# Editing an antibody Fv against glyoxalase

The target is glyoxalase from Actinomycetes.

Target sequence: MSTTRLRQITHSAATTFSSSTDLTGALIRAAIAHGEHEKRIGAEDPNWPHWYAAYMVAEQAGTELPV

Starting Fv, numbered sequentially along each chain: VH: EVQLVESGGGLVQPGGSLRLSCAASGFTFSNYDMNWVRQAPGKGLEWVGEIESKANSYTTHYAESVKGRFTISRDDSKNSLYLQMNSLKTEDTAVYYCARLKPPLFGPRGGYLKHAPWGQGTTVTVSS VL: DIVMTQTPLSLSVTPGQPASISCKSSQSVDLEGELDLLNWVLQKPGQSPQRLIYEASKRSSGVPDRFSGSGSGTDFTLKISRVEAEDVGVYYCMQVYSNITFGQGTKLEIK

Backbone model:
């Protein structure tokens, strides 16, 4: 593997789901967390698709979750 | 202020018809499923039915006890929910509430978390 | 339809004492192990119902912390750590998983 491929693995590993059940669980967890985000900001957030995606990517990567 | 206000209740004979209205304010009405719940004198709460949001094509669901006799509709341009009650029976006597009860499972949920509005209720009496 | 069974149907409690209400559903009201779609509703005398607890354990805005909800799947509990006079009324569990159904109600009175 080249040094470039190692950097790609550390920065941009693909997010994948093993089944529709796995994806559904991740979506529900993102929705729950986004609801708590909306409570904190005091408003409904129409940008929820991006927020869910960021949450799901971070969750699978084990990185700091959006709040 | 988030608010629901029912109207249209009254006295009607068995076999008659009545139409209830619910005026909503203070939230984006078209984003939410809406429900009718009733309470017979001295009894518990009974779900009557629901109409889903615009995003879910306004699909309706009914309790078995009212299916075929009651029709739920909405007009999102007027922030209004309706219950058409036909072939009324004495057991339909109750206070009727409109309520926003179901979570939006996906998309903005903050309104559901923050408020769970019920109207004040409107009384329907079916008696000969 | 999902049948919701509450016990007890009536409580008479000395002020300052705890109260506990059980709610059992005939089938799971849990989405994928992640979310219990179970609410607790209070109807005070002469008033419309009001939500106390949503998602099994989360308190609605303005609900005192002496109210707590717990449980998952099919078994749920509402607890009041110290009952006050303003807590009188009828408590309903309500599932919002499918076509909505309510428990029979538990009437709480002060003795």
């Amino acid at each position: 593997m080249s040094t470039t491929r190692l950097r790609q693995i550390t920065h941009s590993a693909a997010t994948t789901f093993s089944s529709s059940t796995d994806l559904t669980g991740a979506l529900i967890r993102a929705a729950i967390a986004h609801g708590e985000h909306e409570k904190r900001i005091g408003a409904e957030d129409p940008n929820w698709p991006h927020w869910y995606a960021a949450y799901m990517v971070a969750e699978q990567a084990g990185t700091e979750l959006p709040v | 202020e988030v608010q629901l206000v029912e109207s249209g209740g009254g006295l009607v004979q068995p076999g008659g018809s009545l139409r209830l209205s619910c005026a909503a304010s203070g939230f984006t009405f078209s984003n939410y499923d809406m429900n009718w719940v009733r309470q017979a004198p001295g009894k518990g709460l009974e779900w009557v039915g629901e109409i889903e949001s615009k995003a879910n094509s306004y699909t309706t669901h009914y309790a078995e006890s009212v299916k075929g006799r009651f029709t739920i509709s909405r007009d999102d341009s007027k922030n209004s929910l309706y219950l058409q009650m036909n072939s009324l029976k004495t057991e339909d006597t109750a206070v009727y509430y409109c309520a926003r009860l179901k979570p939006p499972l996906f998309g903005p949920r903050g309104g559901y978390l923050k408020h769970a509005p019920w109207g004040q209720g409107t009384t329907v009496t079916v008696s000969s | 339809d999902i049948v919701m069974t509450q016990t007890p149907l009536s409580l008479s409690v000395t002020p300052g004492q705890p109260a506990s209400i059980s709610c059992k559903s005939s089938q799971s009201v849990d989405l994928e192990g992640e979310l219990d779609l179970l609410n607790w509703v209070l109807q005070k005398p002469g008033q419309s119902p009001q939500r106390l607890i949503y998602e099994a354990s989360k308190r609605s805005s303005g609900v005192p912390d002496r109210f707590s909800g717990s449980g998952s799947g099919t078994d749920f509990t509402l607890k009041i750590s110290r009952v006050e006079a303003e807590d009188v009324g009828v408590y309903y569990c309500m599932q919002v998983y499918s076509n909505i159904t309510f428990g029979q109600g538990t009437k709480l009175e002060i003795k």

All structures and effects described here are computed, not measured by experiment.

## VH G110H

As far as binding the target goes, VH G110H is predicted to be neutral. This CDR-H3 glycine hydrogen-bonds through its backbone to target E38. Histidine keeps the bond and adds packing against target E38, G42, A43 and E44. Elsewhere, VL L31 gains contact with target I28, while VH Y32 loses its hydrogen bond to target E44. Gains and losses may cancel, and the starting design remains the incumbent.

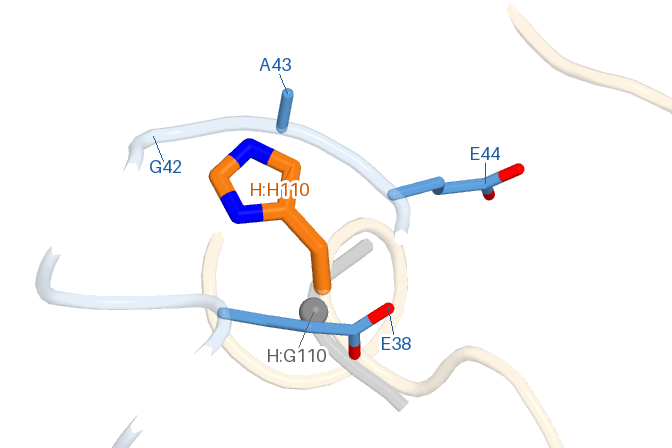
VH G110H, with the old residue in gray, the new one in orange, and target E38, G42, A43 and E44 in blue. Only one of the repeated predictions is pictured each time, with dashes for its possible hydrogen bonds; the text goes by what most predictions agree on, which may be fewer bonds.

## VH G110Y

For the VH G110Y mutant, the predicted verdict is an improved binder. Tyrosine retains the backbone bond to target E38 and lies across target E38, K39, G42, A43 and E44, where a helix gives way to a loop. Unlike histidine, it reaches target K39 and costs no contact elsewhere. A broad ring plausibly suits this patch of small residues and long charged side chains, whose carbon stems offer packing surface. This mutant becomes the incumbent.

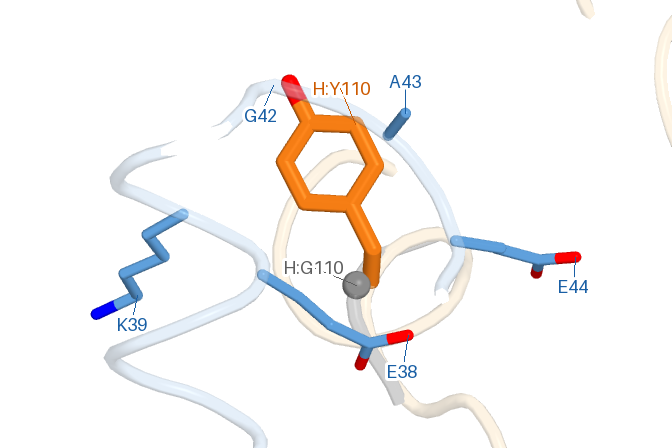
VH G110Y beside target E38, K39, G42, A43 and E44.

## VH Y110E

With VH Y110E in place, binding is predicted to be much weaker than for the incumbent. The mutant cannot be placed reliably on the target, so its contacts are unknown. A likely explanation is that glutamate removes the ring's packing and brings a negative charge near target E38 and E44. Tyrosine stays.

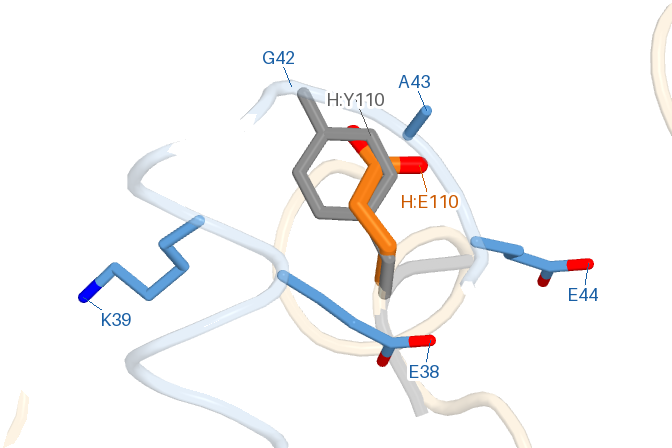
VH Y110E with target E38, K39 and E44.

## VH P108G/VL Y54A

For predicted binding, VH P108G/VL Y54A is strongly detrimental. VH P108 in CDR-H3 rests against target E44 and W48, and glycine exchanges that packing for a backbone hydrogen bond to target E38. The framework residue VL Y54 only grazes target K39, and alanine makes no lasting contact.

The changes spread: VH F106 loses target L27 and A31, and VH Y110 loses target A43. New contacts from VH T28, VH R109 and VL L35 to target E44, I32 and I28, respectively, do not compensate. Replacing rigid proline may loosen the loop, but neither edit is tested alone. Both are dropped.

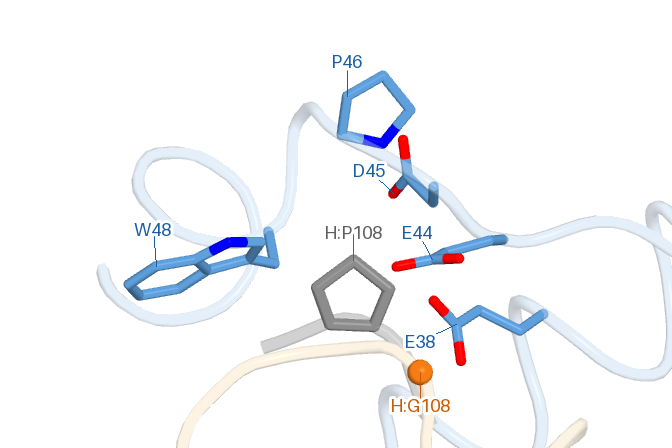
VH P108G near target E38, E44 and W48.

## VH G111L

The computed verdict on VH G111L is an equivalent binder. Glycine at this CDR-H3 position makes a backbone hydrogen bond to target E44, whereas leucine packs against the same residue. The two interactions seem to be of similar worth, and the incumbent stands.

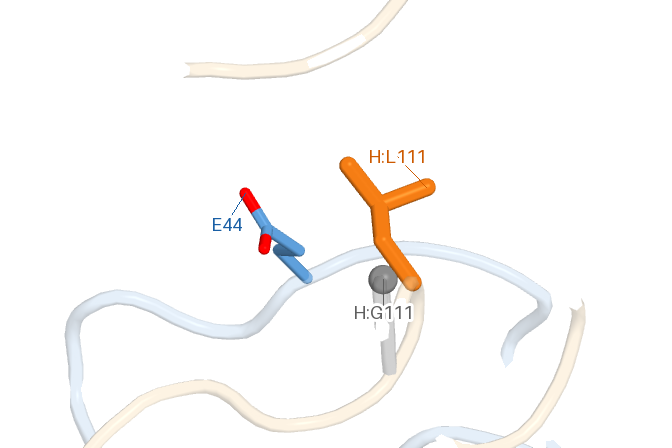
VH G111L next to target E44.

## VH Y110V

With VH Y110V, modelled binding is weaker than the incumbent's. Valine preserves the backbone bond and still touches target E38, K39 and E44, but no longer covers target G42 and A43. Its short, branched side chain is probably too small to span the patch, so tyrosine is retained.

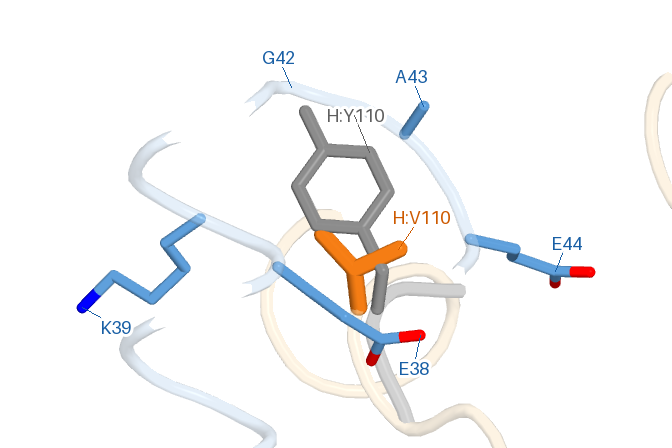
VH Y110V alongside target E38, K39, G42, A43 and E44.

## VH L113R

As far as binding goes, VH L113R is expected to be highly detrimental. This CDR-H3 leucine sits against G35 and K39 on a target helix. Arginine keeps both contacts and adds a hydrogen bond to the backbone of target G35. Meanwhile, VH Y110 gains a bond to the backbone of target G42 but loses its packing on target K39.

Placing a positive charge beside that lysine may cost more than the new hydrogen bonds return. The edit is discarded.

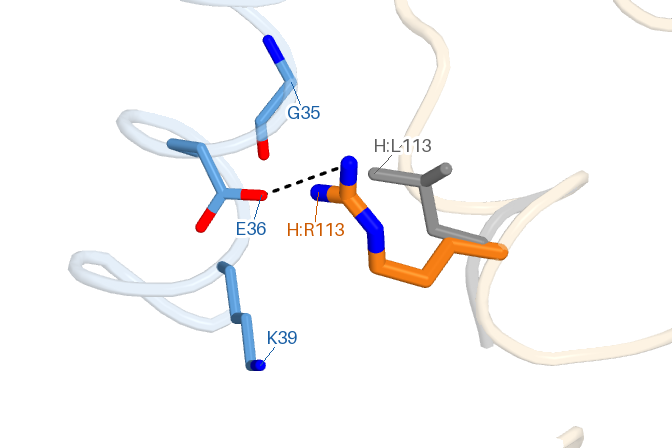
VH L113R near target G35, E36 and K39.

## VL K58Y

The VL K58Y mutant is predicted to be an equivalent binder. This CDR-L2 lysine forms a salt bridge with target E36 in the starting model, but only brushes target I32 and E36 in the incumbent. Tyrosine keeps a faint contact with target E36. Little appears to be at stake in the exchange, and lysine stays.

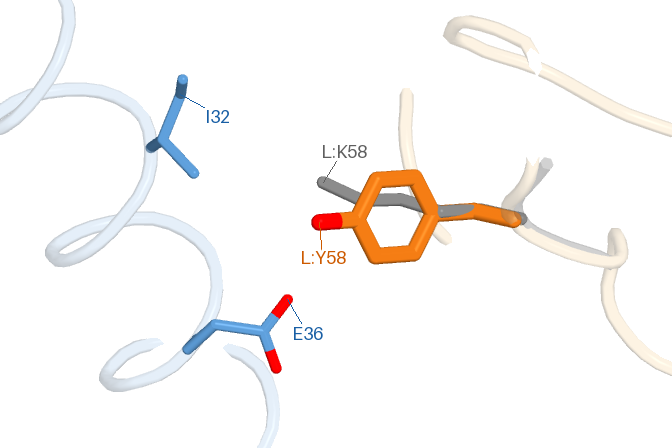
VL K58Y with target I32 and E36.

## VL E34Y

With VL E34Y in place, computed binding is about the same as for the incumbent. The CDR-L1 glutamate lies against target I28 and R29 and forms a salt bridge with the arginine. Tyrosine substitutes a hydrogen bond and extends the packing to target G25. The wider contact may offset the lost charge pair, and the edit is not carried forward.

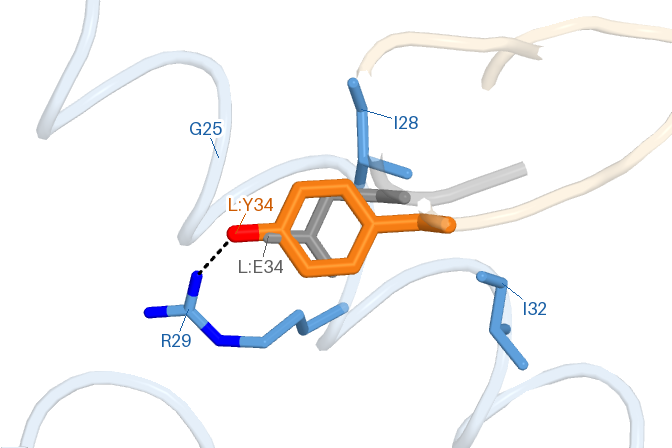
VL E34Y beside target G25, I28, R29 and I32.

## VH G111L/L113Y

For binding the target, VH G111L/L113Y is predicted to be beneficial. VH L111 again trades a backbone bond to target E44 for packing. VH Y113 contacts target G35 and K39, as leucine did, and VH R109 now also rests on target G35.

Because VH G111L alone is neutral, the gain points to VH L113Y, although it may need its partner. Target G35 has no side chain, leaving a flat spot on the helix that could suit an uncharged ring. Both edits enter the incumbent.

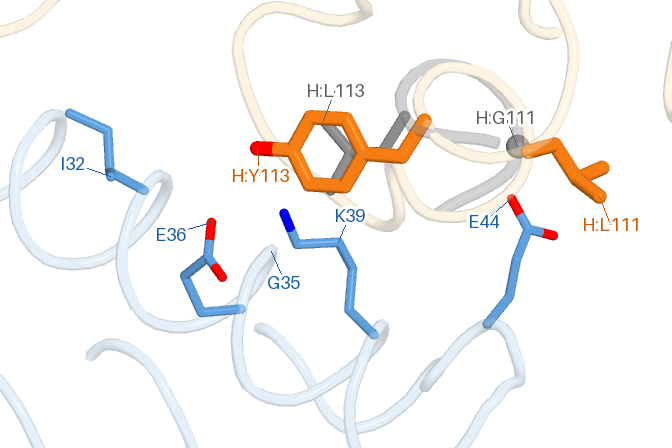
VH G111L/L113Y with target I32, G35, E36, K39 and E44.

## VH K102R

For VH K102R, the modelled verdict is an equivalent binder. Neither lysine nor arginine at this CDR-H3 position touches the target consistently, and the positive charge is conserved. The incumbent is unchanged.

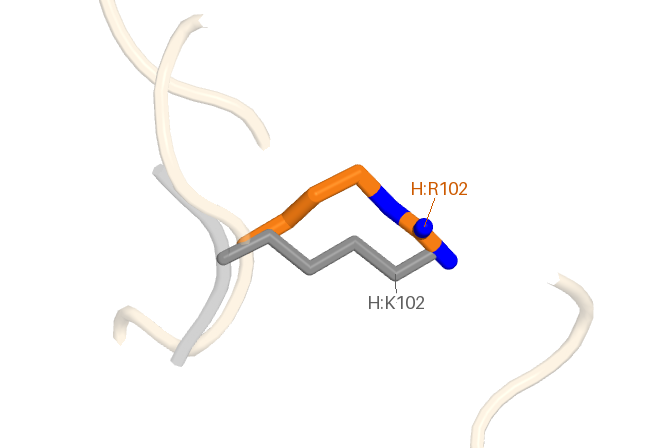
VH K102R, with no target residue close enough to draw.

## VH K54E

With VH K54E, predicted binding roughly matches the incumbent's. This CDR-H2 position has no stable target contact before or after the edit, which is probably why even a charge reversal is tolerated. Lysine is kept.

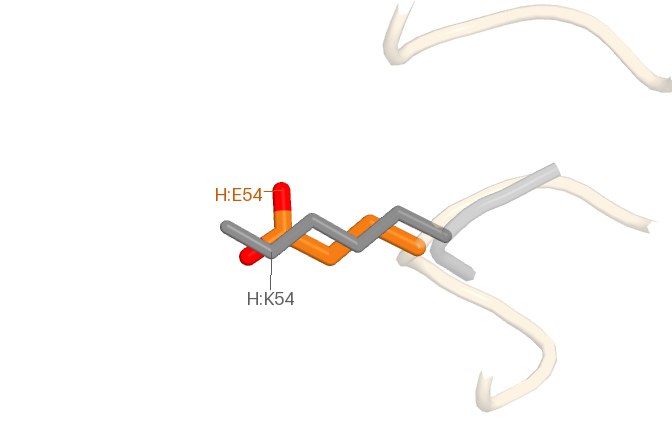
VH K54E, with no target residue nearby.

## VH Y110S

In terms of predicted binding, VH Y110S is severely detrimental. No trustworthy arrangement of the complex emerges, so serine's contacts cannot be read. It is presumably too small to replace the ring's packing between target E38 and E44. Since serine is uncharged, repulsion need not be the whole explanation for the earlier glutamate result. The incumbent stands.

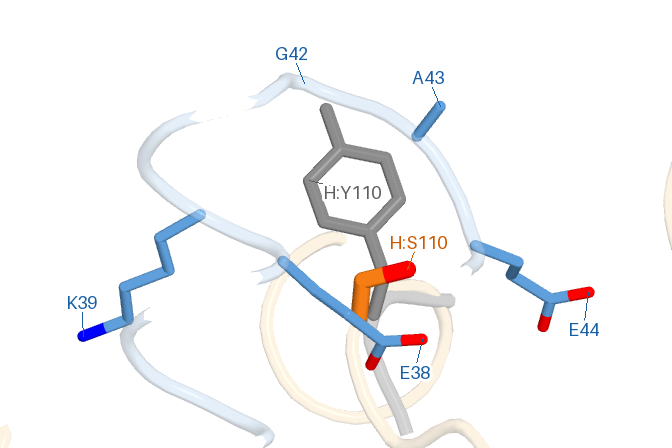
VH Y110S with target E38, K39, G42, A43 and E44.

## VH Y110W/Y113G

The predicted verdict on VH Y110W/Y113G is a greatly impaired binder. Tryptophan reproduces the backbone bond and packing partners of VH Y110, while VH G113 gives up target G35 and K39. VH F106 also loses target I28, VL Y54 loses a hydrogen bond to target K39, and VL K58 loses the salt bridge to target E36 present in this incumbent.

The contacts cast suspicion on the missing ring at VH 113, but the paired edits leave tryptophan's own effect unknown. Neither is adopted.

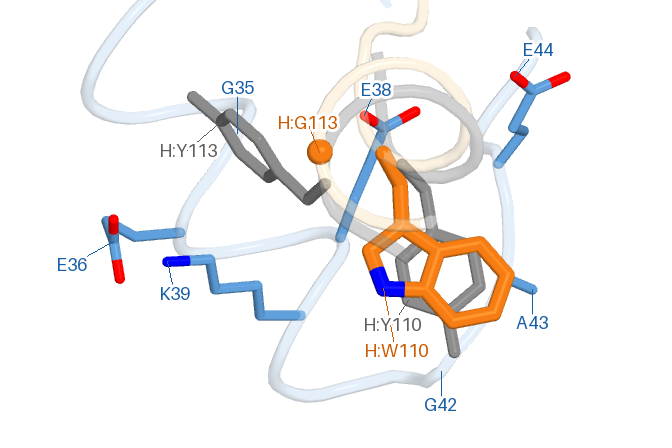
VH Y110W/Y113G near target G35, E38, K39 and E44.

## VH Y110G

With VH Y110G in place, binding is expected to be far weaker than for the incumbent. The original glycine still makes its backbone bond to target E38, but all the ring's packing disappears. So do the contact of VH F106 with target I28 and the bond from VL Y54 to target K39. Tyrosine, which may help seat other parts of the interface, stays.

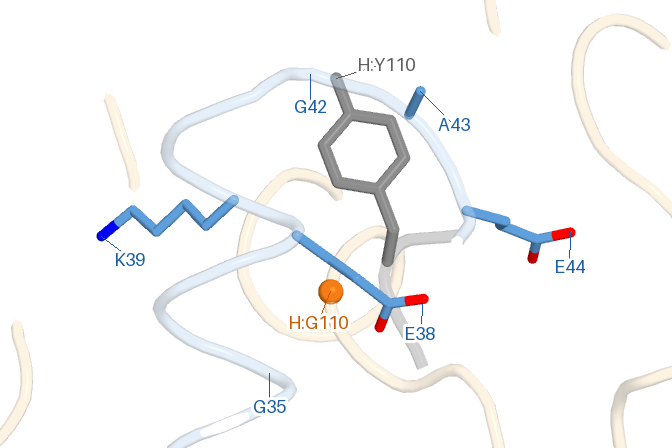
VH Y110G beside target E38, K39, G42, A43 and E44.

## VL Y97L

As far as binding the target goes, VL Y97L is computed to be beneficial. Neither tyrosine nor leucine at this CDR-L3 position makes a persistent target contact, so the contacts do not explain the gain. This mutant becomes the incumbent.

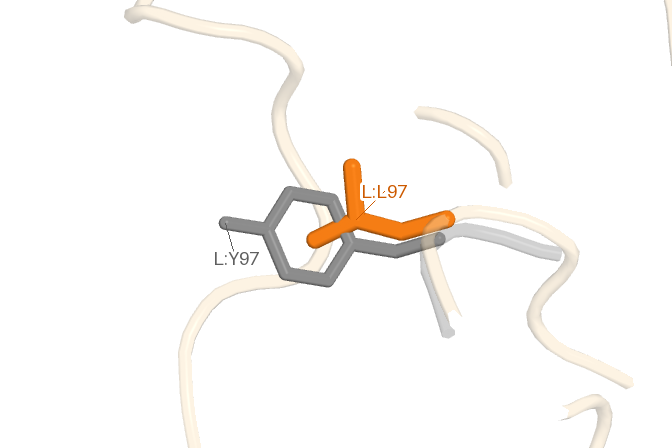
VL Y97L, with no target residue within drawing range.

## The final design and what the target wants

The best design carries VH G110Y/G111L/L113Y and VL Y97L, and is predicted to bind far better than the starting Fv.

Final sequence: VH: EVQLVESGGGLVQPGGSLRLSCAASGFTFSNYDMNWVRQAPGKGLEWVGEIESKANSYTTHYAESVKGRFTISRDDSKNSLYLQMNSLKTEDTAVYYCARLKPPLFGPRYLYYKHAPWGQGTTVTVSS VL: DIVMTQTPLSLSVTPGQPASISCKSSQSVDLEGELDLLNWVLQKPGQSPQRLIYEASKRSSGVPDRFSGSGSGTDFTLKISRVEAEDVGVYYCMQVLSNITFGQGTKLEIK

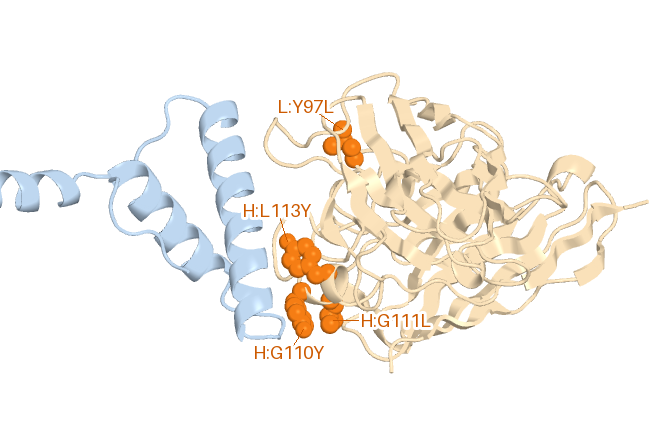
The whole final complex, with the target in pale blue, the binder in pale orange and the changed side chains as orange spheres.

The predictions favor an interface carried by CDR-H3. VH F106 supplies a hydrophobic ring for target L27, I28, A31, W48 and Y52, and VH P108 lies against target E44 and W48. Backbone hydrogen bonds join VH G107 to target Y52, and VH R109 and Y110 to target E38.

The clearest preference is for tyrosine at VH 110, apparently because it covers target E38, K39 and the adjoining loop together. A second tyrosine at VH 113, over target G35 and K39, is favored in the company of VH L111.

VL adds CDR-L1 packing around target I28, R29 and I32, along with salt bridges from VL E34 and K58, either of which can become tyrosine with little predicted change. Leucine is preferred at VL 97 for no evident contact reason.

The predictions argue against small or acidic residues at VH 110 and against arginine at VH 113. They also disfavor both paired edits that put glycine in place of a packing residue, at VH 108 or VH 113.